# Fitting a minibinder to the helices of an ArsR-type protein

The surface that the binder covered was a largely nonpolar patch on a bacterial HTH arsR-type domain-containing protein. It was formed by a helix near each end of the chain, together with the adjoining loops. The binder, 82 residues long, faced it with its second and fourth helices.

The target: MKNPARAAALFHALADQTRLDILDELRGGECCVCELTDHLQAGQSRLSFHLKVLKDAGVIVDRRDGRWMYYSLNTDVIEELSGLVESFRLQKRSRRAASCG

The starting binder: SLAEMSFDELMKRLRESEDVDEIIDISLQLIIKGLQSGEDAIRRLRRLHRVLFRIAKRMRSERLDRLASVVNATINIVEEEQ

Here is the predicted structure of the unmutated complex.
């Protein structure tokens, strides 16, 4: 990965317990904002702030269905994050020889 | 584990480590803890950047250079929020 600004944006988006809790809720499938406020016991304006941060980083996507807004994980970005972390940890033979010990 | 250690404990361990893989793991944890530090975030991330930059140069490690660049970019994001 050669885009440190993108990596930094992803780390920033994930570095908050409320945002991690939102992502945990979304692992089971998409949720509307009502379900998130109910499950997380969070105020709607506080939740909306965190949803915006996650959406701006691309970690979640929204979908409108009539009057309701639904949120879900962006699986492409989740895979991007996994690949980013692996890019720091892989790519050397000494890890294979030393770490397996 | 690393997640249970304080920022200062992780910084001490970072300075003592001679293992690039361990340095990476510690640094990733330090980025997250720095970001969670509220008004201390910029100060802590700058400490991390200075130490990691020096280690990356000493060890001639491209991976640590890239990680230092990520820390610097993280500082820029936090500064824009302030």
């Amino acid at each position: 990965m050669k885009n440190p600004a993108r990596a930094a944006a992803l780390f920033h988006a994930l570095a908050d317990q409320t945002r991690l809790d939102i992502l945990d809720e979304l692992r089971g499938g998409e949720c509307c904002v009502c379900e998130l406020t109910d499950h997380l016991q969070a105020g709607q304006s506080r939740l909306s702030f965190h949803l915006k941060v996650l959406k701006d980083a691309g970690v979640i996507v929204d979908r409108r269905d009539g009057r309701w807004m639904y949120y879900s994980l962006n699986t492409d970005v989740i895979e991007e994050l996994s690949g980013l972390v692996e890019s720091f940890r892989l790519q050397k033979r000494s890890r294979r020889a030393a770490s397996c010990g | 584990s690393l997640a249970e250690m304080s920022f200062d404990e992780l910084m001490k361990r970072l300075r003592e480590s001679e293992d690039v893989d361990e340095i990476i793991d510690i640094s990733l944890q330090l980025i997250i803890k720095g970001l969670q530090s509220g008004e201390d975030a910029i100060r802590r991330l700058r400490r991390l950047h200075r130490v990691l930059f020096r280690i990356a140069k000493r060890m001639r490690s491209e991976r640590l250079d890239r990680l230092a660049s990520v820390v610097n970019a993280t500082i820029n994001i936090v500064e824009e929020e302030q």

Every structure and change in binding described here came from computer prediction, so each is a plausible estimate that was never measured.

At the start, the binder's helix 2 lay against target Phe11, His12, Ala15, Phe88 and Arg89. Helix 4 ran along the target from Pro4 to His12 and also reached Ser87 and Phe88. Each step mutated the best design so far, called the reference, and was compared with it.

## 1. I24V and I77A

With I24V and I77A together, the modelled interaction got much weaker. Binder Ile24 had rested against target Phe88, and Ile77 against Ala8, Ala9 and His12. After both were shortened, the binder could not be placed reliably. Lost nonpolar contact was a likely cause, but this step could not divide the blame.

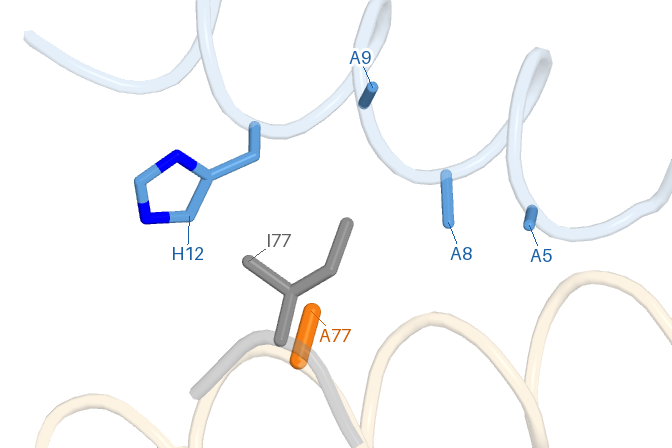
I77A beside target Ala5, Ala8, Ala9 and His12, with the old side chain gray, the new one orange and target residues blue. Dashes in these pictures mark polar contacts in a single prediction; only those that persist from model to model count as bonds in the text.

## 2. E81S

E81S was predicted to impair binding. Glu81, at the end of binder helix 4, had lain against target His12 and hydrogen-bonded to it. The variant had no dependable pose, perhaps because serine was too short to reach the histidine. The starting design remained the reference.

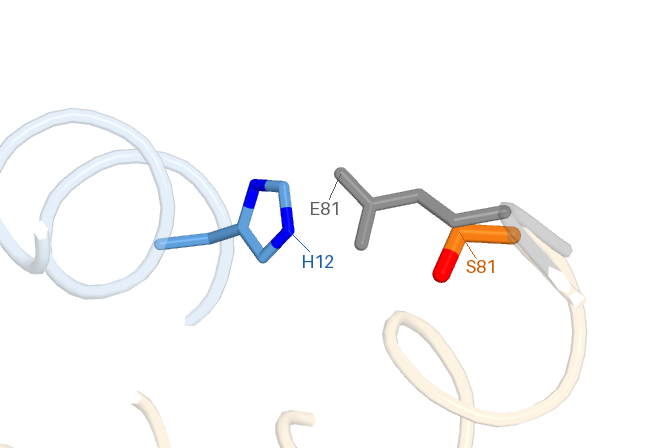
E81S next to target His12.

## 3. D21I

D21I was expected to enhance affinity. In helix 2, binder Asp21 had only grazed target Arg89, whereas isoleucine settled against it. Arginine carries its charge at the end of a hydrocarbon stem, which can suit a nonpolar neighbour, and binder Asp25 already offered a partner for that charge. This variant became the reference.

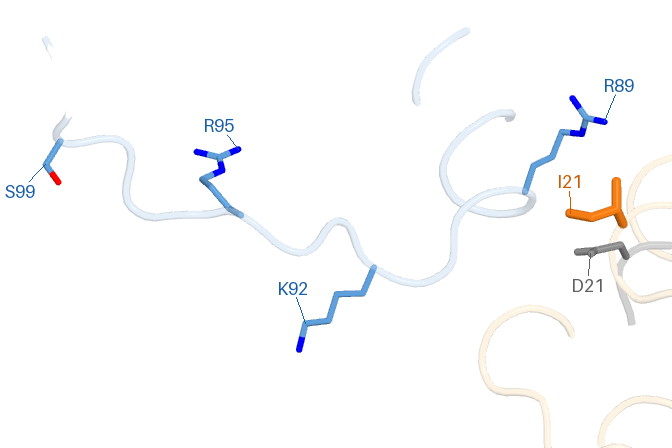
D21I with target Arg89, Lys92, Arg95 and Ser99.

## 4. A73E

A73E left predicted binding about the same. Binder Ala73, in helix 4, had touched target Pro4. Glutamate reached Ala5 as well, and binder Arg66 gained contact with target Met1. The added contacts brought no clear benefit, and the mutation was set aside.

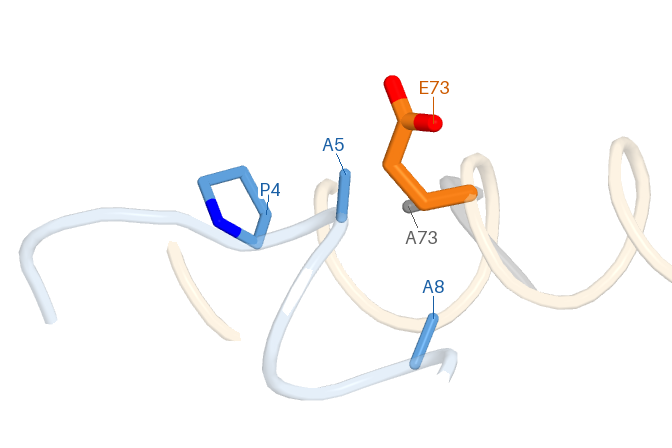
A73E near target Pro4, Ala5 and Ala8.

## 5. R66I

The modelled interaction weakened with R66I. In the reference, Arg66 of binder helix 4 only brushed target Met1, Ser87 and Phe88, while isoleucine made firmer contact with Met1 and Phe88. The contacts therefore did not explain the loss. Arginine stayed.

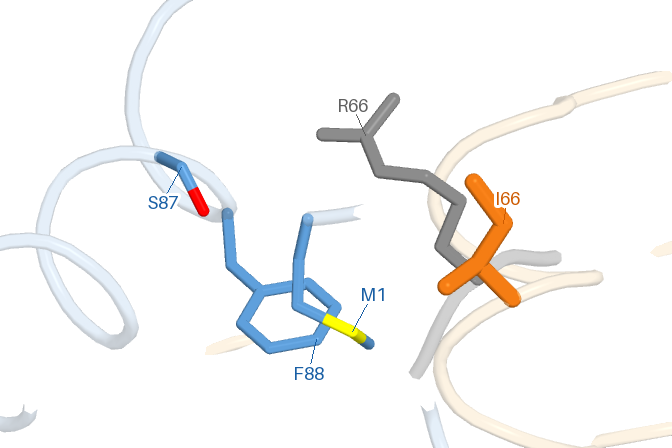
R66I among target Met1, Ser87 and Phe88.

## 6. L35Q

L35Q was predicted to improve binding. Leu35, in binder helix 2, had contacted target Phe11, His12 and Ala15. Glutamine gave up Phe11, kept the other two and hydrogen-bonded to His12, suggesting that an amide suited this partly polar spot.

Elsewhere, binder Arg63 gained a hydrogen bond to the backbone of target Leu90, Arg66 met Met1, and Val70 reached Ala8, so the benefit may have been spread across the interface. The reference now carried D21I and L35Q.

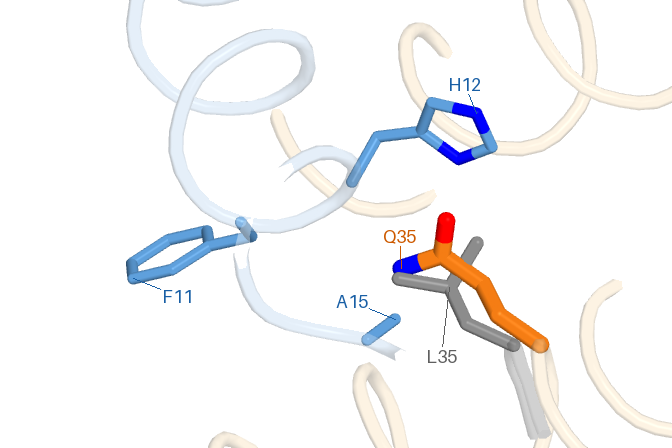
L35Q facing target Phe11, His12 and Ala15.

## 7. Q36N

Q36N was expected to reduce affinity. Binder Gln36, in helix 2, had leaned on target Ala15, in the loop after the first helix. Asparagine, with the same amide but one less carbon, hardly reached it. Length seemed to matter, and glutamine was retained.

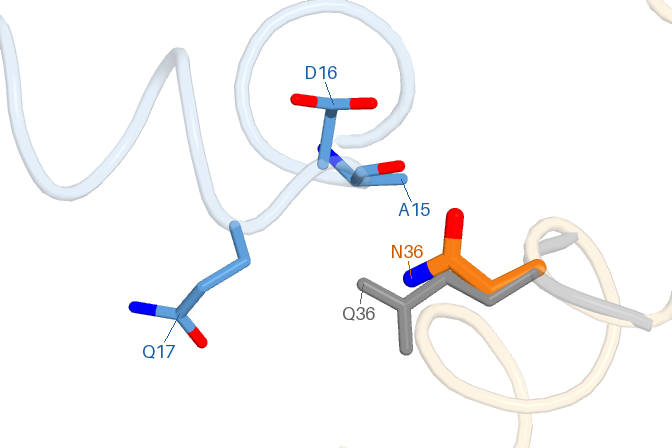
Q36N by target Ala15, Asp16 and Gln17.

## 8. L28F

Predicted affinity held steady with L28F. Leu28 in binder helix 2 had touched target Phe11, and the larger ring extended to Val85 and Phe88 too. This hydrophobic cluster apparently had room for an aromatic side chain without rewarding it, so leucine stayed.

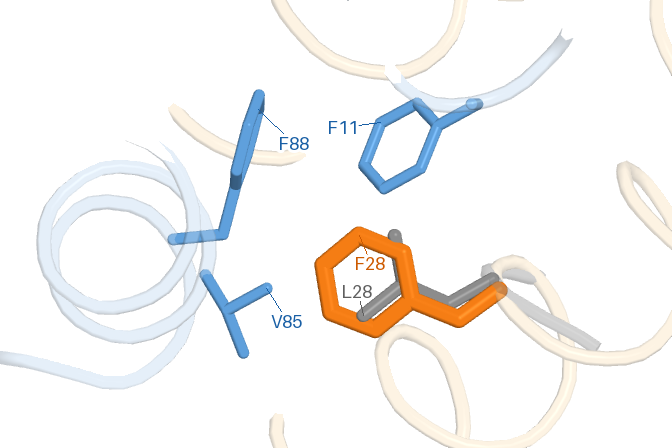
L28F amid target Phe11, Val85 and Phe88.

## 9. I24V and A73E

Combining I24V and A73E made the modelled interaction stronger. Binder Ile24 had contacted target Phe88 and Arg89, while valine kept only Phe88. Glu73 again added target Ala5 to its contact with Pro4.

A73E had been neutral in an earlier reference, and I24V was never tried alone, so neither could be given the credit. Both were carried forward. Valine's acceptance here also hinted that I77A had caused the trouble in step 1.

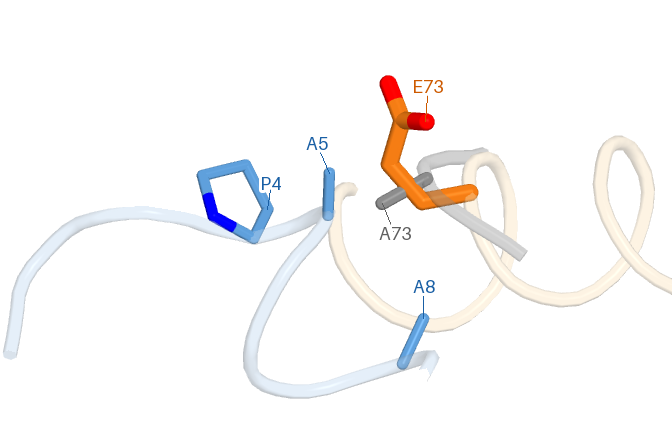
A73E, one of the paired mutations, with target Pro4, Ala5 and Ala8.

## 10. I77P

I77P was predicted to impair binding severely. Binder Ile77 had covered target Ala8, Ala9 and His12, and with proline no trustworthy pose emerged. Proline offers less nonpolar reach and lacks the backbone hydrogen that a helix needs, so it may have disturbed both the contact and helix 4. It was rejected.

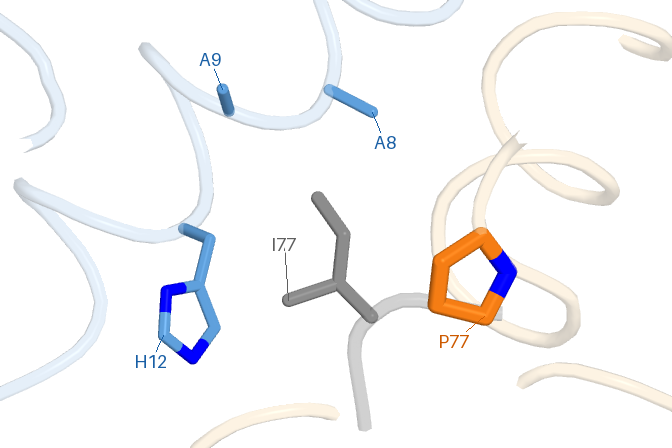
I77P, with the variant laid onto the earlier design's pose, near target Ala8, Ala9 and His12.

## 11. S69Q

S69Q made little difference to the modelled interaction. Serine and glutamine at this position in binder helix 4 both touched target Pro4. The longer side chain found no new partner, and the reference stood.

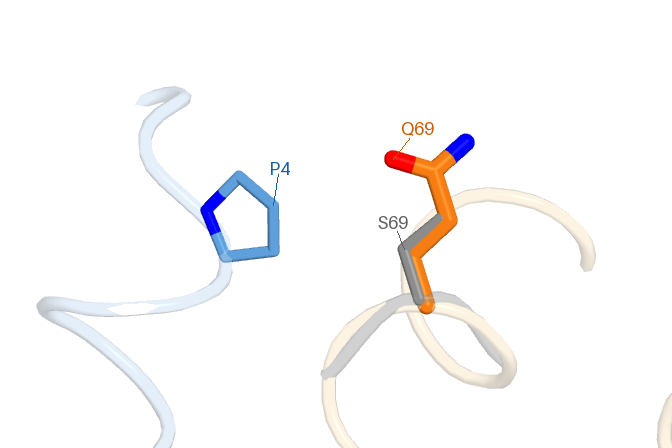
S69Q alongside target Pro4.

## 12. E73K

Expected affinity was essentially unchanged by E73K. Lysine contacted target Pro4 and Ala5 just as the binder's glutamate had. Since those residues are uncharged, the sign of the charge probably mattered little. Glutamate remained.

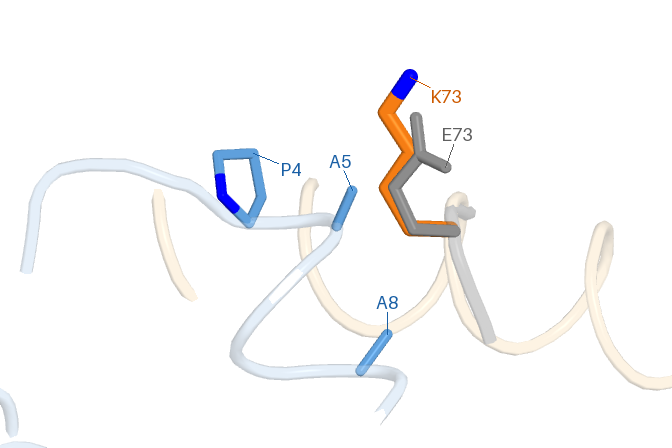
E73K close to target Pro4, Ala5 and Ala8.

## 13. I21V and E22D

The pair I21V and E22D had no clear effect on predicted binding. In binder helix 2, valine preserved the contact of Ile21 with target Arg89, while neither acid at position 22 engaged the target steadily. A smaller branched side chain seemed sufficient at 21, but neither mutation was adopted.

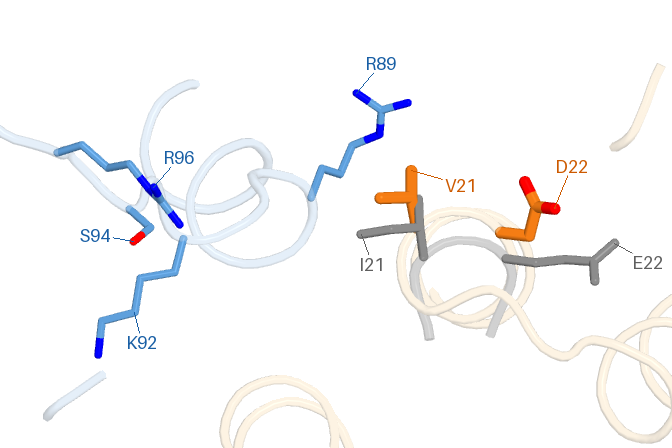
I21V and E22D with target Arg89, Lys92, Ser94 and Arg96.

## 14. D19H

With D19H, the modelled interaction stayed much as it was. This binder loop position had no lasting contact with the target as either aspartate or histidine, which fitted the lack of effect. Aspartate was kept.

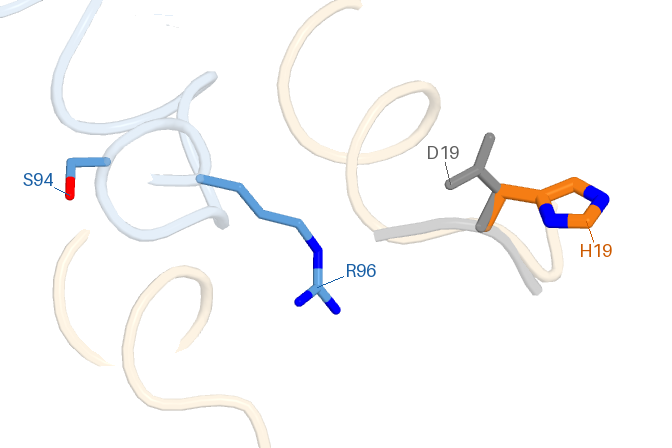
D19H in the vicinity of target Ser94 and Arg96.

## 15. Q36M and L67M

Together, Q36M and L67M were expected to reduce affinity sharply. Binder Gln36 had contacted target Ala15, and Leu67, in helix 4, had contacted Phe88. The binder moved to a different pose, in which neither methionine held a steady contact. Either mutation could have been responsible, and both were dropped.

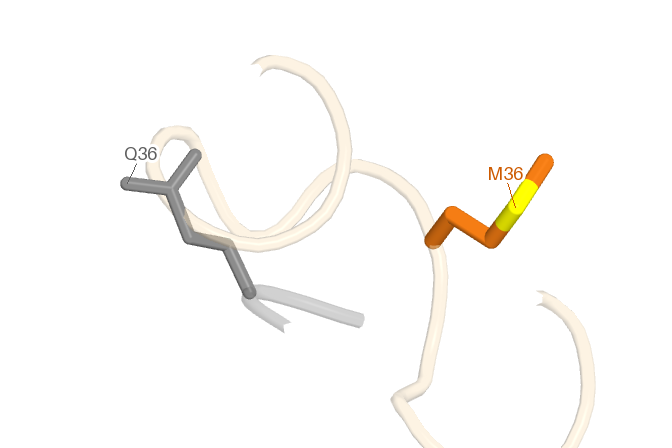
Q36M, with the old binder laid onto the new pose and no target residue close enough to draw.

## 16. D25Q

A large loss of predicted binding followed D25Q. Asp25, in binder helix 2, had sat against target Arg89 and formed a salt bridge with it. Neutral glutamine made only glancing contact. The charge pair was probably a major anchor, and the reference kept it.

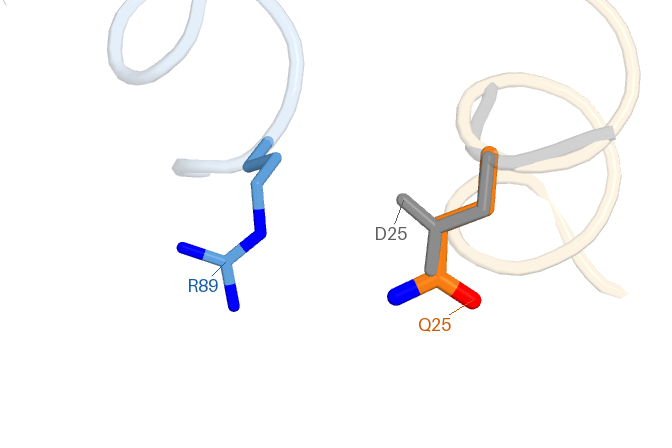
D25Q opposite target Arg89.

## 17. L67R

The modelled interaction became far weaker with L67R. Binder Leu67 had nestled against target Phe88, and the arginine variant could not be positioned with any certainty. Burying a charge in this hydrophobic area would presumably be costly, so leucine stayed.

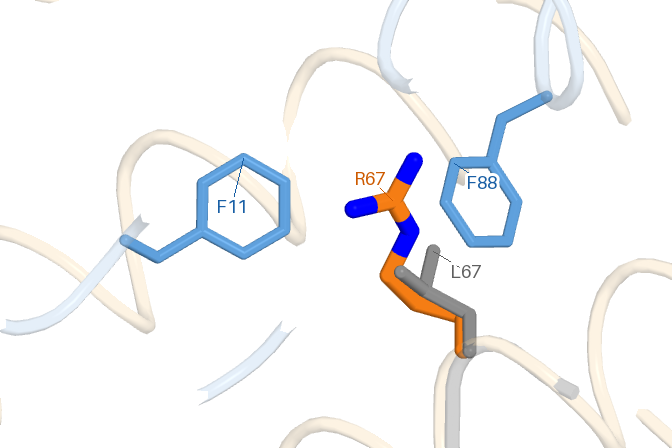
L67R, with the variant laid onto the earlier design's pose, beside target Phe11 and Phe88.

## What this surface wanted

The best design came from step 9 and carried D21I, I24V, L35Q and A73E. It was predicted to bind far better than the starting design, with a confidently modelled interface.

Its sequence: SLAEMSFDELMKRLRESEDVIEIVDISLQLIIKGQQSGEDAIRRLRRLHRVLFRIAKRMRSERLDRLASVVNETINIVEEEQ

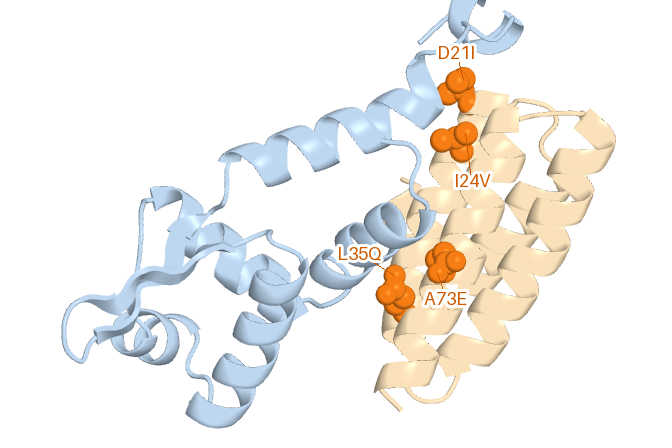
The whole final complex, with the target pale blue, the binder pale orange and side chains that differ from the start as orange spheres.

The predictions favored a nonpolar centre. Binder Leu28, Ile32 and Val70 met target Phe11, Val24 and Leu67 met Phe88, and Ile77 covered Ala8, Ala9 and His12.

Around that centre, they favored Asp25 for its salt bridge to target Arg89, with isoleucine or valine beside it at binder position 21. Target His12 was served by binder Glu81 and Gln35, although the glutamine's hydrogen bond was not evident in the final model. Binder Gln36 had the length to reach target Ala15, and Arg63 hydrogen-bonded to the backbone of Phe88. Binder positions 19, 22, 69 and 73 tolerated the alternatives tried.

The predictions argued against neutralizing binder Asp25, shortening Gln36 or Glu81, and placing isoleucine at 66, arginine at 67 or proline at 77. Simply touching more of the target, as Phe28 did, was no guarantee of stronger predicted binding.